# Fitting a minibinder to an anti-sigma factor antagonist

This site on an anti-sigma factor antagonist poses a problem of mixed chemistry. Leucine, isoleucine, methionine and phenylalanine side chains lie among charged groups and loops whose backbones can form hydrogen bonds. A binder has to cover the oily parts without crowding them or burying a polar group that has no partner.

The target sequence is: MIARLGTLGQEHPVTGVTIWRGCAVVHLAGELDLHNAPLLHRTLIELIDGGCRRVVVDATGLNFCDSVGLGVLIDAFKSMHAFSGELRLAAPDRNVRATLRMTGLIDVLGVRDTLQEVLDEFAD

The starting minibinder, 64 residues long, is: MELKTNYGGRPLTPEEEKEVDREYFELLEEAKDDPEMYALVKGLYKFYKYVQKLLKQGIIKPFN

Modelled complex:
Amino acid sequence: MIARLGTLGQEHPVTGVTIWRGCAVVHLAGELDLHNAPLLHRTLIELIDGGCRRVVVDATGLNFCDSVGLGVLIDAFKSMHAFSGELRLAAPDRNVRATLRMTGLIDVLGVRDTLQEVLDEFAD
Amino acid sequence: MELKTNYGGRPLTPEEEKEVDREYFELLEEAKDDPEMYALVKGLYKFYKYVQKLLKQGIIKPFN
Repeated sequence: MIARLGTLGQEHPVTGVTIWRGCAVVHLAGELDLHNAPLLHRTLIELIDGGCRRVVVDATGLNFCDSVGLGVLIDAFKSMHAFSGELRLAAPDRNVRATLRMTGLIDVLGVRDTLQEVLDEFAD
Repeated sequence: MELKTNYGGRPLTPEEEKEVDREYFELLEEAKDDPEMYALVKGLYKFYKYVQKLLKQGIIKPFN
């Protein structure tokens, strides 16, 4: 039995979207990979097309991300910057943070240890 | 083991790229008997190269 079956019931990587002081907070959980990355991509594109220009991806519940998941984040980041907006990532666990560091995305996505740190910087 | 690839999300010098390559190749060697880990690390290495390309082209830049 594959231990990764612990992702049962969390196919969709987005568990919710909340609005905080004019920015969208996209809450992730579980794993982000080839199988569910399109669902995250759709969520981010819908926010951008709907006029949202400040997005924080909350990785508090995210425990795995591969290069396909990173591709979604970067594509959304590029789209947001094309509209003079921002996309940030917050609160990755140790494994996800290591993946972001290995690929050089920590400073690109303005990663912080907590969601509140990113939100405080947006409020400034 | 963590990489020291976080140079502020900037284009790396050729010397820094050689060091990152060495670190990735060590991880691939460590994963040689674990096909899933090997594929993951290889995918991350290719994506790292892509990120460097975007940085060198000015398509992405560090958050300031």

Every structure and every effect described here comes from computation rather than measurement.

In the starting model, the binder's second helix lies against the target's helices, with Leu44 and Phe47 among its contacts, while loops near both ends of the chain reach neighboring patches. Each candidate is made from the running best and compared with it. All changes are in the binder. Residues named with numbers up to 63 belong to the binder, and those from 64 upward to the target.

## 1. E2D

Glu2, in the binder's N-terminal loop, only grazes the target's Arg101. Think of E2D as a predicted upgrade to binding.

Asp2 forms a salt bridge with Arg101 and packs against Ala98. The charge is unchanged, so the likely benefit is placement: in this setting, the shorter side chain seems to hold its carboxylate where the arginine can use it. E2D is carried forward.

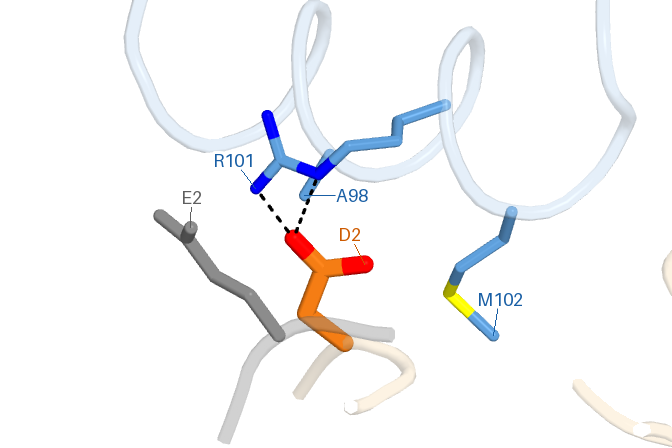
E2D beside the target's Ala98, Arg101 and Met102, with the old side chain gray, the new one orange and target residues blue. Dashes in these pictures mark polar contacts in a single prediction; some don't hold up in repeat predictions, and the text doesn't count them.

## 2. G9M + L44W + F47I

Loop residue Gly9 brushes the target's Gly104 and Val108. On the second helix, Leu44 rests against Ser67, Thr99, Met102 and Thr103, and Phe47 against Ser67, Leu70, Gly71, Ile74 and Thr103. In the prediction, these changes seem to hurt binding.

Met9 reaches Asp107 and the binder's Tyr50 gains contacts with Ile74 and Asp75, but Trp44 loses Ser67 and Ile47 loses Gly71. Met1, Asp2 and Tyr7 also give up contacts around Ala98 and Met102. The bulky tryptophan may be disturbing that region, though the three changes cannot be separated. None is kept.

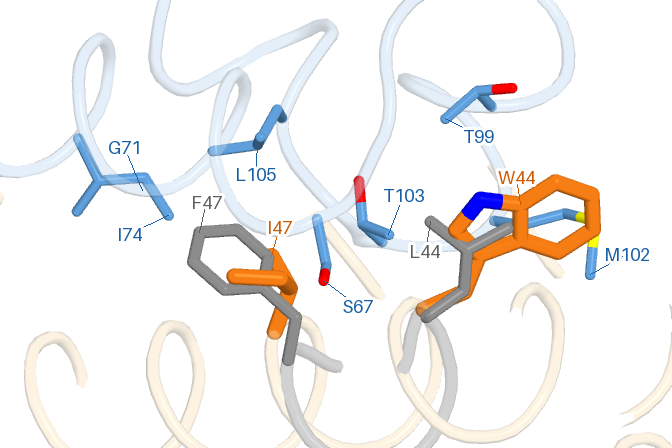
F47I and L44W, with target residues including Ser67, Ile74, Met102 and Thr103.

## 3. M1Q + Y7N + I60E

All three positions lie in loops. Met1 touches the target's Met102, Tyr7 hydrogen-bonds to the Met102 backbone and leans on Gly104, and Ile60 sits against Phe77 and Val108. Should these changes be made, recognition of the target is predicted to deteriorate sharply.

No reliable bound arrangement emerges. Each change puts a more polar group where a hydrophobic or aromatic one made contact, and a carboxylate beside Phe77 and Val108 is a plausible, unproven, culprit. The candidate is dropped.

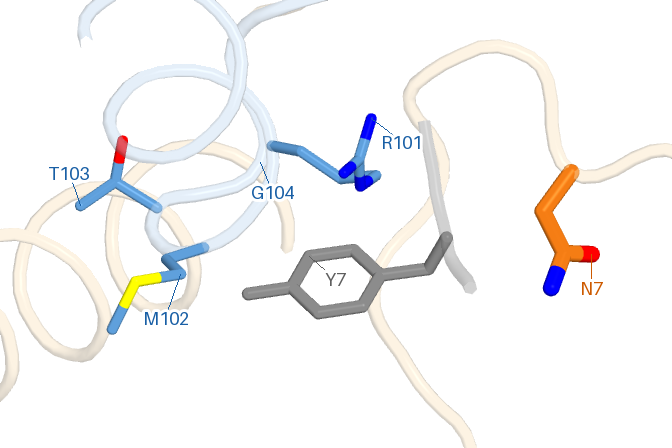
Y7N laid onto the earlier design's pose, near target residues Arg101, Met102, Thr103 and Gly104.

## 4. K61S

Lys61, in the C-terminal loop, makes only glancing contact with the target's Phe77 and Val108. Think of K61S as a large downgrade to predicted binding.

The model can no longer place the binder with confidence. The lysine's slight contacts do not explain so large an effect, and the running best keeps Lys61.

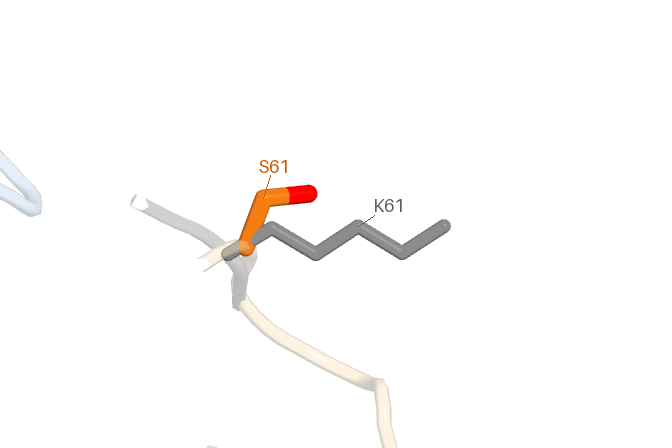
K61S laid onto the earlier design's pose, with no target residue close enough to be drawn.

## 5. Y24F + L44P + Y50H

Tyr24, on the first helix, packs against the target's Met102 and hydrogen-bonds to its backbone. On the second helix, Leu44 covers Ser67, Thr99, Met102 and Thr103, and Tyr50 hydrogen-bonds to Lys78. This set seems to hurt modelled binding badly.

The complex has no dependable structure. Proline lacks the backbone NH that a helix needs, making Pro44 the obvious suspect, but Phe24 also lacks the tyrosine hydroxyl and His50 has a shorter reach. All three are discarded.

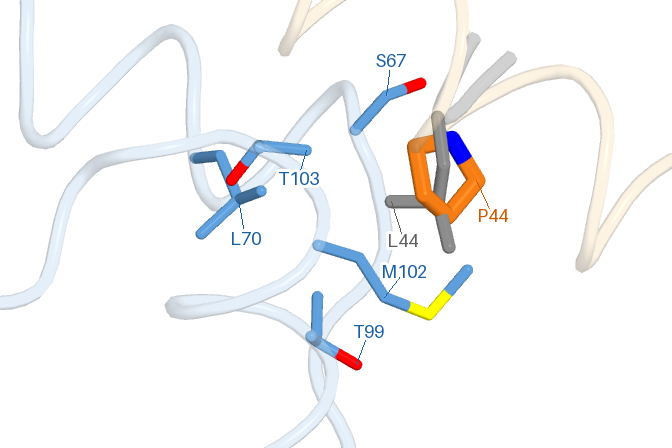
L44P laid onto the earlier design's pose, among the target's Ser67, Leu70, Thr99, Met102 and Thr103.

## 6. L3I + G43A + F47E

Loop residue Leu3 packs against the target's Met102. On the second helix, Gly43 skims Ser67, and Phe47 spans the patch around Leu70 and Ile74. With these changes, recognition is expected to deteriorate steeply.

Ile3 and Ala43 behave much like their predecessors, while Glu47 loses Leu70 and Gly71. Tyr50 and Val51 gain contact with Ile74, but Leu40 leaves Phe64 and Asp66, and Asp2 leaves Ala98. The likeliest cost is stripping water from a charged group on a largely nonpolar patch, although F47E is not tested alone. The running best stands.

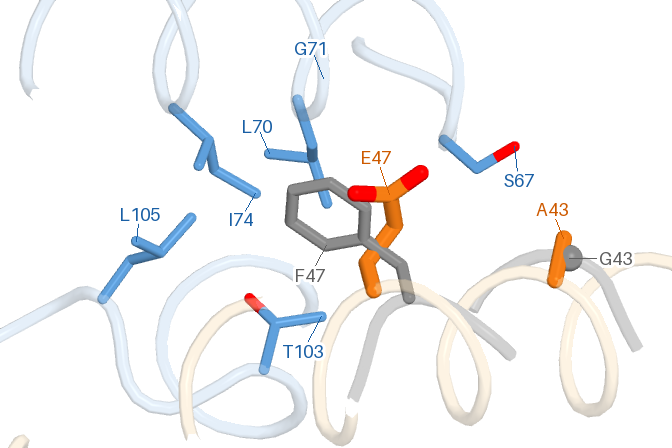
F47E and G43A, with the target's Ser67, Leu70, Gly71, Ile74, Thr103 and Leu105.

## 7. Y24V + L44Y + V51Y

Tyr24 and Leu44 both press on the target's Met102, and Val51, farther along the second helix, touches Leu105. Think of this trio as a severe downgrade in the prediction.

No convincing complex forms in the model. Valine cannot supply Tyr24's hydrogen bond, and two new aromatic rings may overcrowd the helix face. Any of these could be responsible, and none is retained.

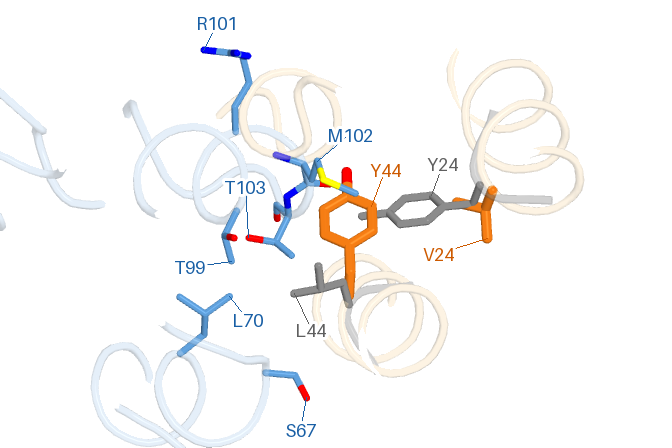
L44Y and Y24V laid onto the earlier design's pose, near target residues including Thr99, Arg101, Met102 and Thr103.

## 8. Y24F + L44V + F47I

Tyr24 bonds to the backbone of the target's Met102, while Leu44 and Phe47 share Ser67 and Thr103 at the center of the site. These conservative changes seem to hurt predicted binding.

Phe24 still packs against Met102, but without the hydrogen bond. Val44 loses Ser67 and Thr99, and Ile47 loses Gly71 and Ile74, the latter now touched by Tyr50. Asp2 also slips off Ala98. Several modest losses may be adding up, and the candidate is set aside.

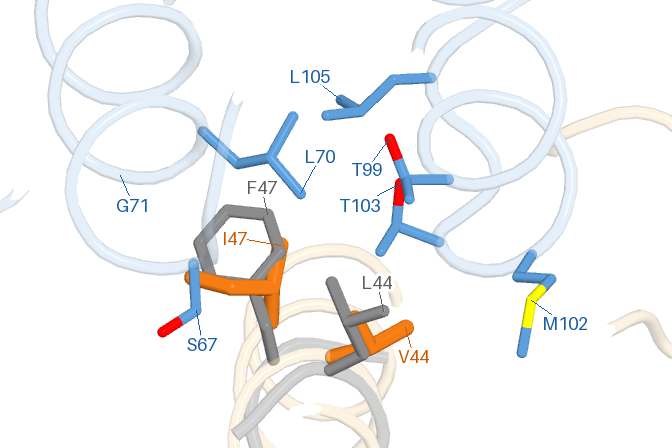
F47I and L44V, with target residues including Ser67, Leu70, Thr99, Met102 and Thr103.

## 9. I60Y

Ile60, in the C-terminal loop, nestles against the target's Phe77 and Val108. Should I60Y be made, computed recognition of the target deteriorates greatly.

The binder has no trustworthy position. Tyrosine is longer and flatter than isoleucine and ends in a hydroxyl. Together with the earlier candidate carrying Glu60, this suggests that the patch prefers a compact, nonpolar side chain. Ile60 stays.

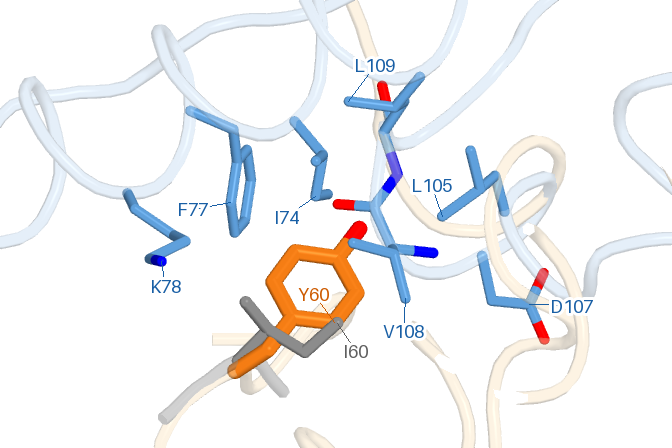
I60Y laid onto the earlier design's pose, near target residues including Phe77, Lys78 and Val108.

## 10. L44A

Leu44 reaches from the second helix to the target's Ser67, Thr99, Met102 and Thr103. Think of L44A as a major downgrade to expected binding.

Again the model finds no reliable complex, and this time position 44 is isolated. Alanine suits helices well, so the probable cause is lost packing: a methyl group cannot fill the space that leucine occupies. Leu44 remains.

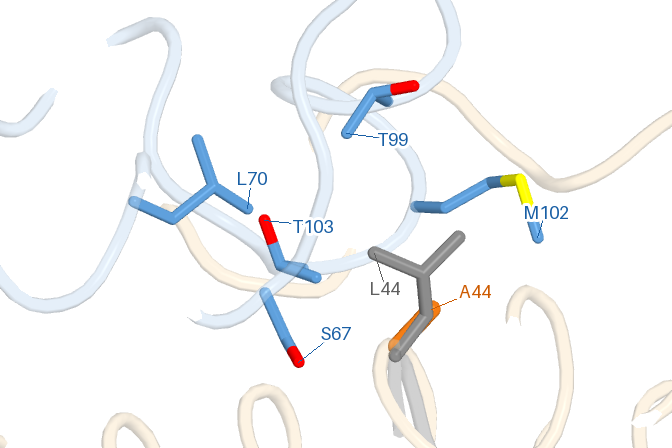
L44A laid onto the earlier design's pose, with the target's Ser67, Leu70, Thr99, Met102 and Thr103.

## 11. D2L + L3E + Y50H

Asp2 pairs with the target's Arg101 and touches Ala98, Leu3 lies against Met102, and Tyr50 hydrogen-bonds to Lys78. The combination seems to hurt predicted binding severely.

None of the new residues holds a steady target contact. Tyr7 also lets go of Met102 and Gly104, although Phe47 picks up Leu105. Swapping the order of acidic and oily residues probably mismatches both with their partners, and His50 may add to the loss. Nothing is carried forward.

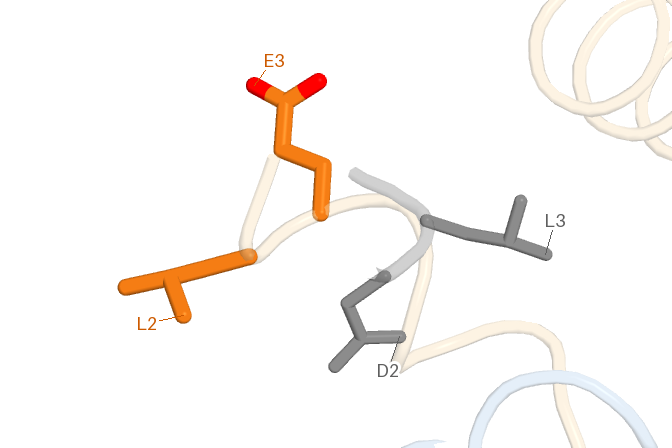
D2L and L3E, with the old binder laid onto the new pose and no target residue close enough to be drawn.

## 12. D2F

Asp2 supplies the N-terminal loop's salt bridge to the target's Arg101. With D2F, recognition is predicted to deteriorate drastically.

The bound arrangement becomes uncertain. Phenylalanine adds bulk and removes the charge, which supports the inference that this spot wants an acid more than extra hydrophobic surface. Asp2 is kept.

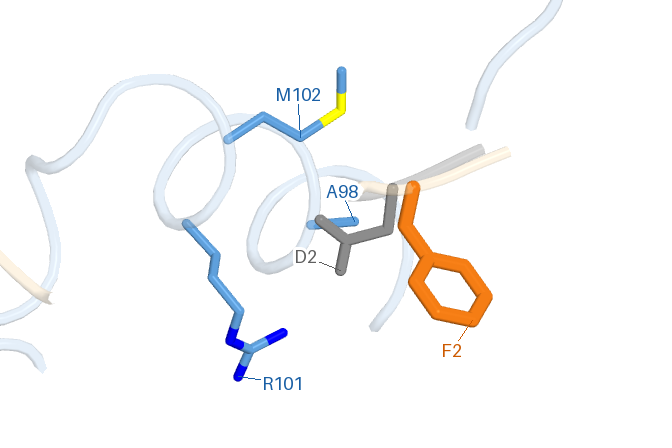
D2F beside the target's Ala98, Arg101 and Met102.

## 13. L40R

Leu40, on the second helix, packs against Phe64 and Asp66 in a target loop. Think of L40R as a neutral change for predicted binding.

Arg40 keeps Phe64 and hydrogen-bonds to Thr99 and the Cys65 backbone. However, the Asp66 contact goes, as do Leu44's contact with Thr99 and Tyr50's bond to Lys78. Gains and losses may cancel, so new hydrogen bonds need not mean progress. The running best is unchanged.

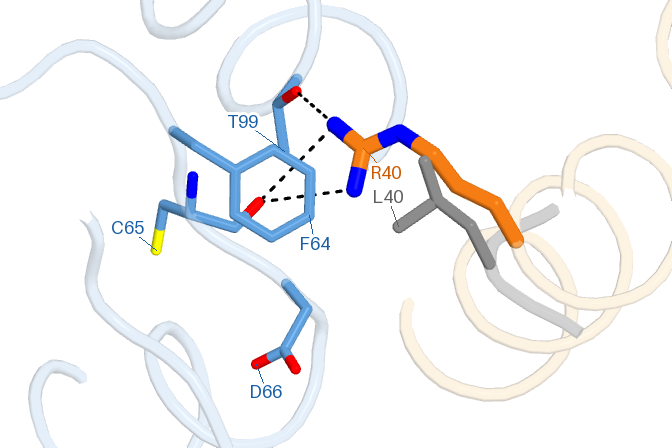
L40R with the target's Phe64, Cys65, Asp66 and Thr99.

## 14. F47V

Phe47 spreads from the second helix across the target's Ser67, Leu70, Gly71, Ile74 and Thr103. In the model, F47V seems to help binding.

Val47 retains Ser67, Leu70 and Thr103. Elsewhere on the binder, Tyr50 now packs against Ile74 and Pro62 against Asp107. A smaller nonpolar side chain may let the helix settle more comfortably. The similar Ile47 appeared only alongside other changes, including ones at position 44, which could have masked a benefit. F47V joins the running best.

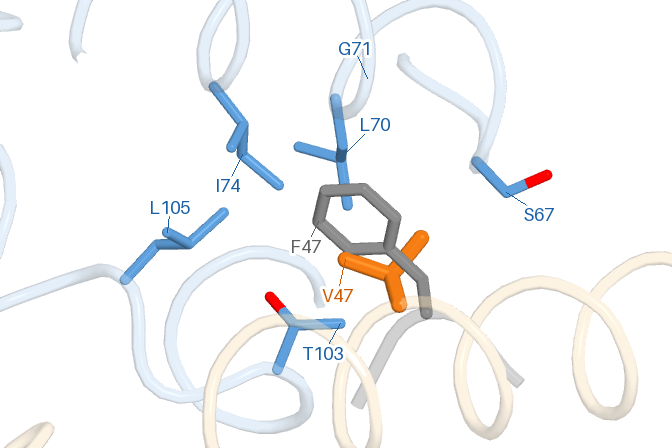
F47V among the target's Ser67, Leu70, Gly71, Ile74, Thr103 and Leu105.

## 15. L40F + K61S + F63T

Leu40 contacts the target's Phe64 and Asp66, and Lys61 grazes Phe77 and Val108. Phe63, near the C-terminus, packs against Arg88 and Gly110 and shares a backbone hydrogen bond with Asp107. Should these changes be made, recognition is predicted to improve.

Phe40 and Thr63 preserve the old contacts, and Thr63 adds a hydrogen bond to the Val108 backbone. Ser61 remains peripheral. The binder's Gly9 gains a backbone bond with Gly104, and Ile60 reaches Lys78.

Threonine's hydroxyl plausibly suits this exposed backbone, but no single change can take the credit. K61S was strongly unfavorable alone, so its effect apparently depends on context. All three are carried forward.

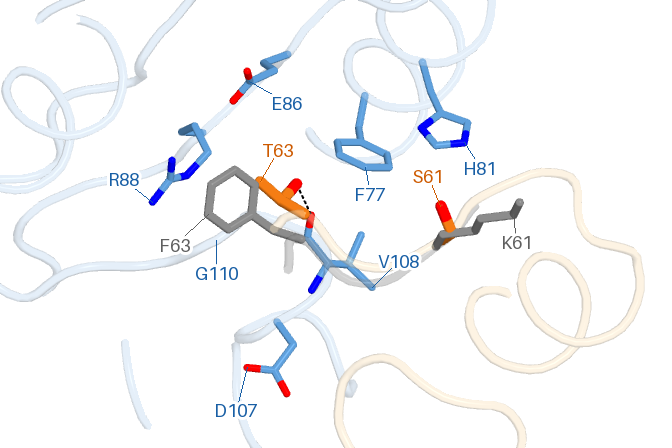
F63T and K61S, with target residues including Phe77, His81, Arg88, Asp107 and Val108.

## 16. M1F

Met1, at the tip of the N-terminal loop, rests on the target's Met102. Think of M1F as making no real difference to computed binding.

Phe1 covers the same methionine, Asp2 adds packing against Arg101, and Gly9 loses its bond to Gly104. A chain end probably has room for either hydrophobic shape. Met1 stays.

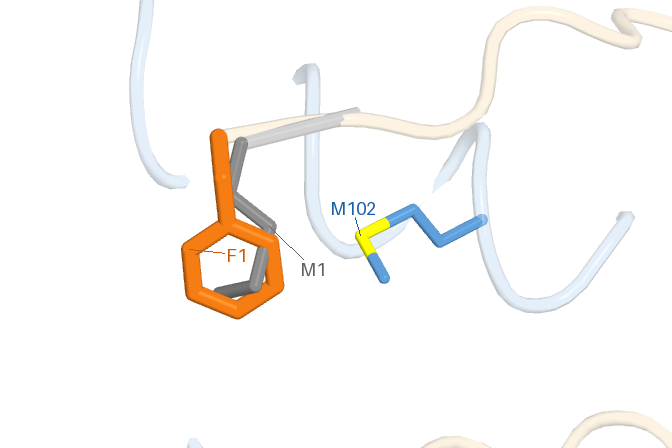
M1F beside the target's Met102.

## 17. D2E + Y48R + S61K

Asp2 holds the salt bridge to the target's Arg101. Tyr48, on the second helix, lightly touches Met102 and Thr103, and Ser61 skims Phe77, His81 and Val108. This set seems not to matter for predicted binding.

Glu2 keeps the salt bridge here, so aspartate's earlier advantage may depend on its surroundings. Arg48 hydrogen-bonds to the backbones of Arg101 and Met102, and Lys61 packs against His81 and bonds to it through the binder's backbone. These gains are apparently offset as Gly9 and Tyr50 lose their hydrogen bonds and Ile60 leaves Val108. The set is not adopted.

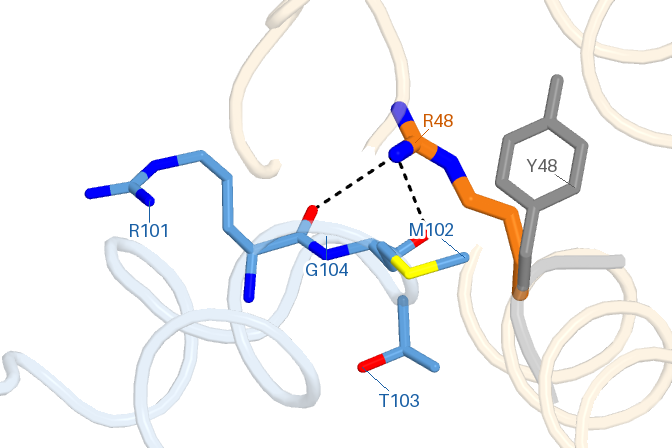
Y48R near the target's Arg101, Met102, Thr103 and Gly104.

## 18. Y48F

Tyr48 sits at the fringe of the target's Met102 and Thr103. With Y48F, recognition is expected to continue essentially unaltered.

Phe48 packs against Thr103, while Gly9's bond to Gly104 disappears. The tyrosine hydroxyl had no hydrogen-bonding partner on the target, which may be why removing it costs little. The running best keeps Tyr48.

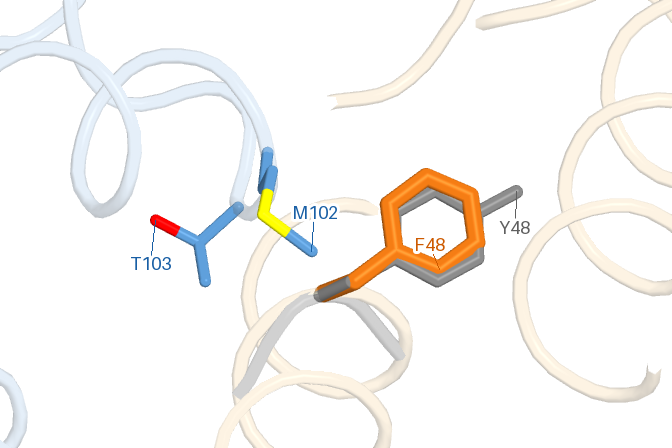
Y48F beside the target's Met102 and Thr103.

## 19. V47Y

Val47 fits against the target's Ser67, Leu70 and Thr103. Think of V47Y as a large predicted downgrade to binding.

Tyr47 keeps Ser67 but trades Leu70 and Thr103 for Gly71 and Ile74. Leu44 loses Thr99, and the hydrogen bonds from Gly9 and Tyr50 vanish. Phenylalanine was tolerated here, though less favored than valine, so ring bulk and the added hydroxyl together probably disturb the helix's seating. Val47 remains.

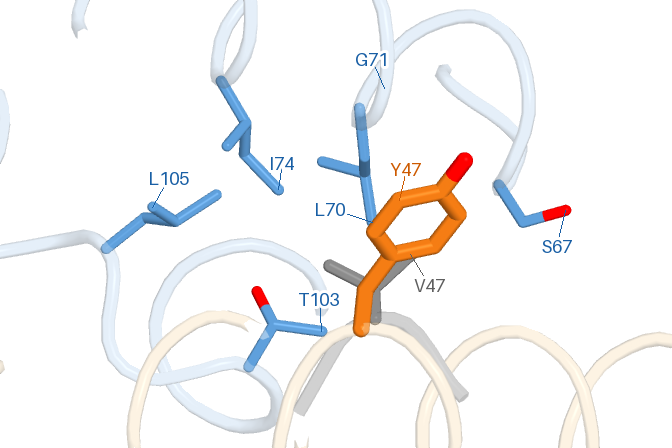
V47Y among the target's Ser67, Leu70, Gly71, Ile74, Thr103 and Leu105.

## What this target wants from a binder

The overall best is candidate 15, which carries E2D + L40F + F47V + K61S + F63T. Its predicted binding is far better than the starting design's, and its interface is modelled with confidence.

Its sequence is: MDLKTNYGGRPLTPEEEKEVDREYFELLEEAKDDPEMYAFVKGLYKVYKYVQKLLKQGIISPTN

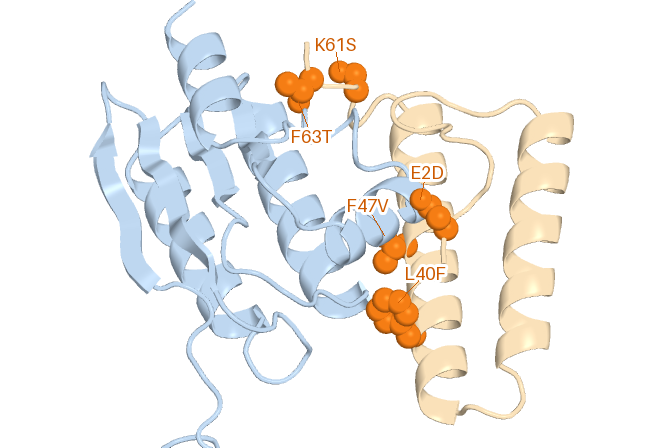
The whole final complex, with the target pale blue, the binder pale orange and side chains that differ from the start as orange spheres.

At the center, the predictions favor carefully sized hydrophobic side chains on the binder's second helix: leucine at 44 against the target's Thr99, Met102 and Thr103, and valine at 47 against Ser67, Leu70 and Thr103. Nearby, Tyr50 and Val51 cover Ile74, and Tyr50 bonds to Lys78.

At the N-terminal end, they favor an acid at position 2 for Arg101, with hydrophobic residues at 1 and 3 around Met102. Tyr24's bond to the Met102 backbone looks worth keeping, though it is never tested alone. At the C-terminal end, they favor compact, nonpolar Ile60 against Phe77 and Val108, and Thr63 bonding to the target's backbone is part of the best combination. Positions 40 and 48 accept varied chemistry, while position 61 depends on context.

The predictions argue against alanine at 44, tyrosine at 47 or 60, and an oily residue in place of the acid at 2. Less directly, they also disfavor proline or aromatic rings at 44 and a negative charge at 47 or 60.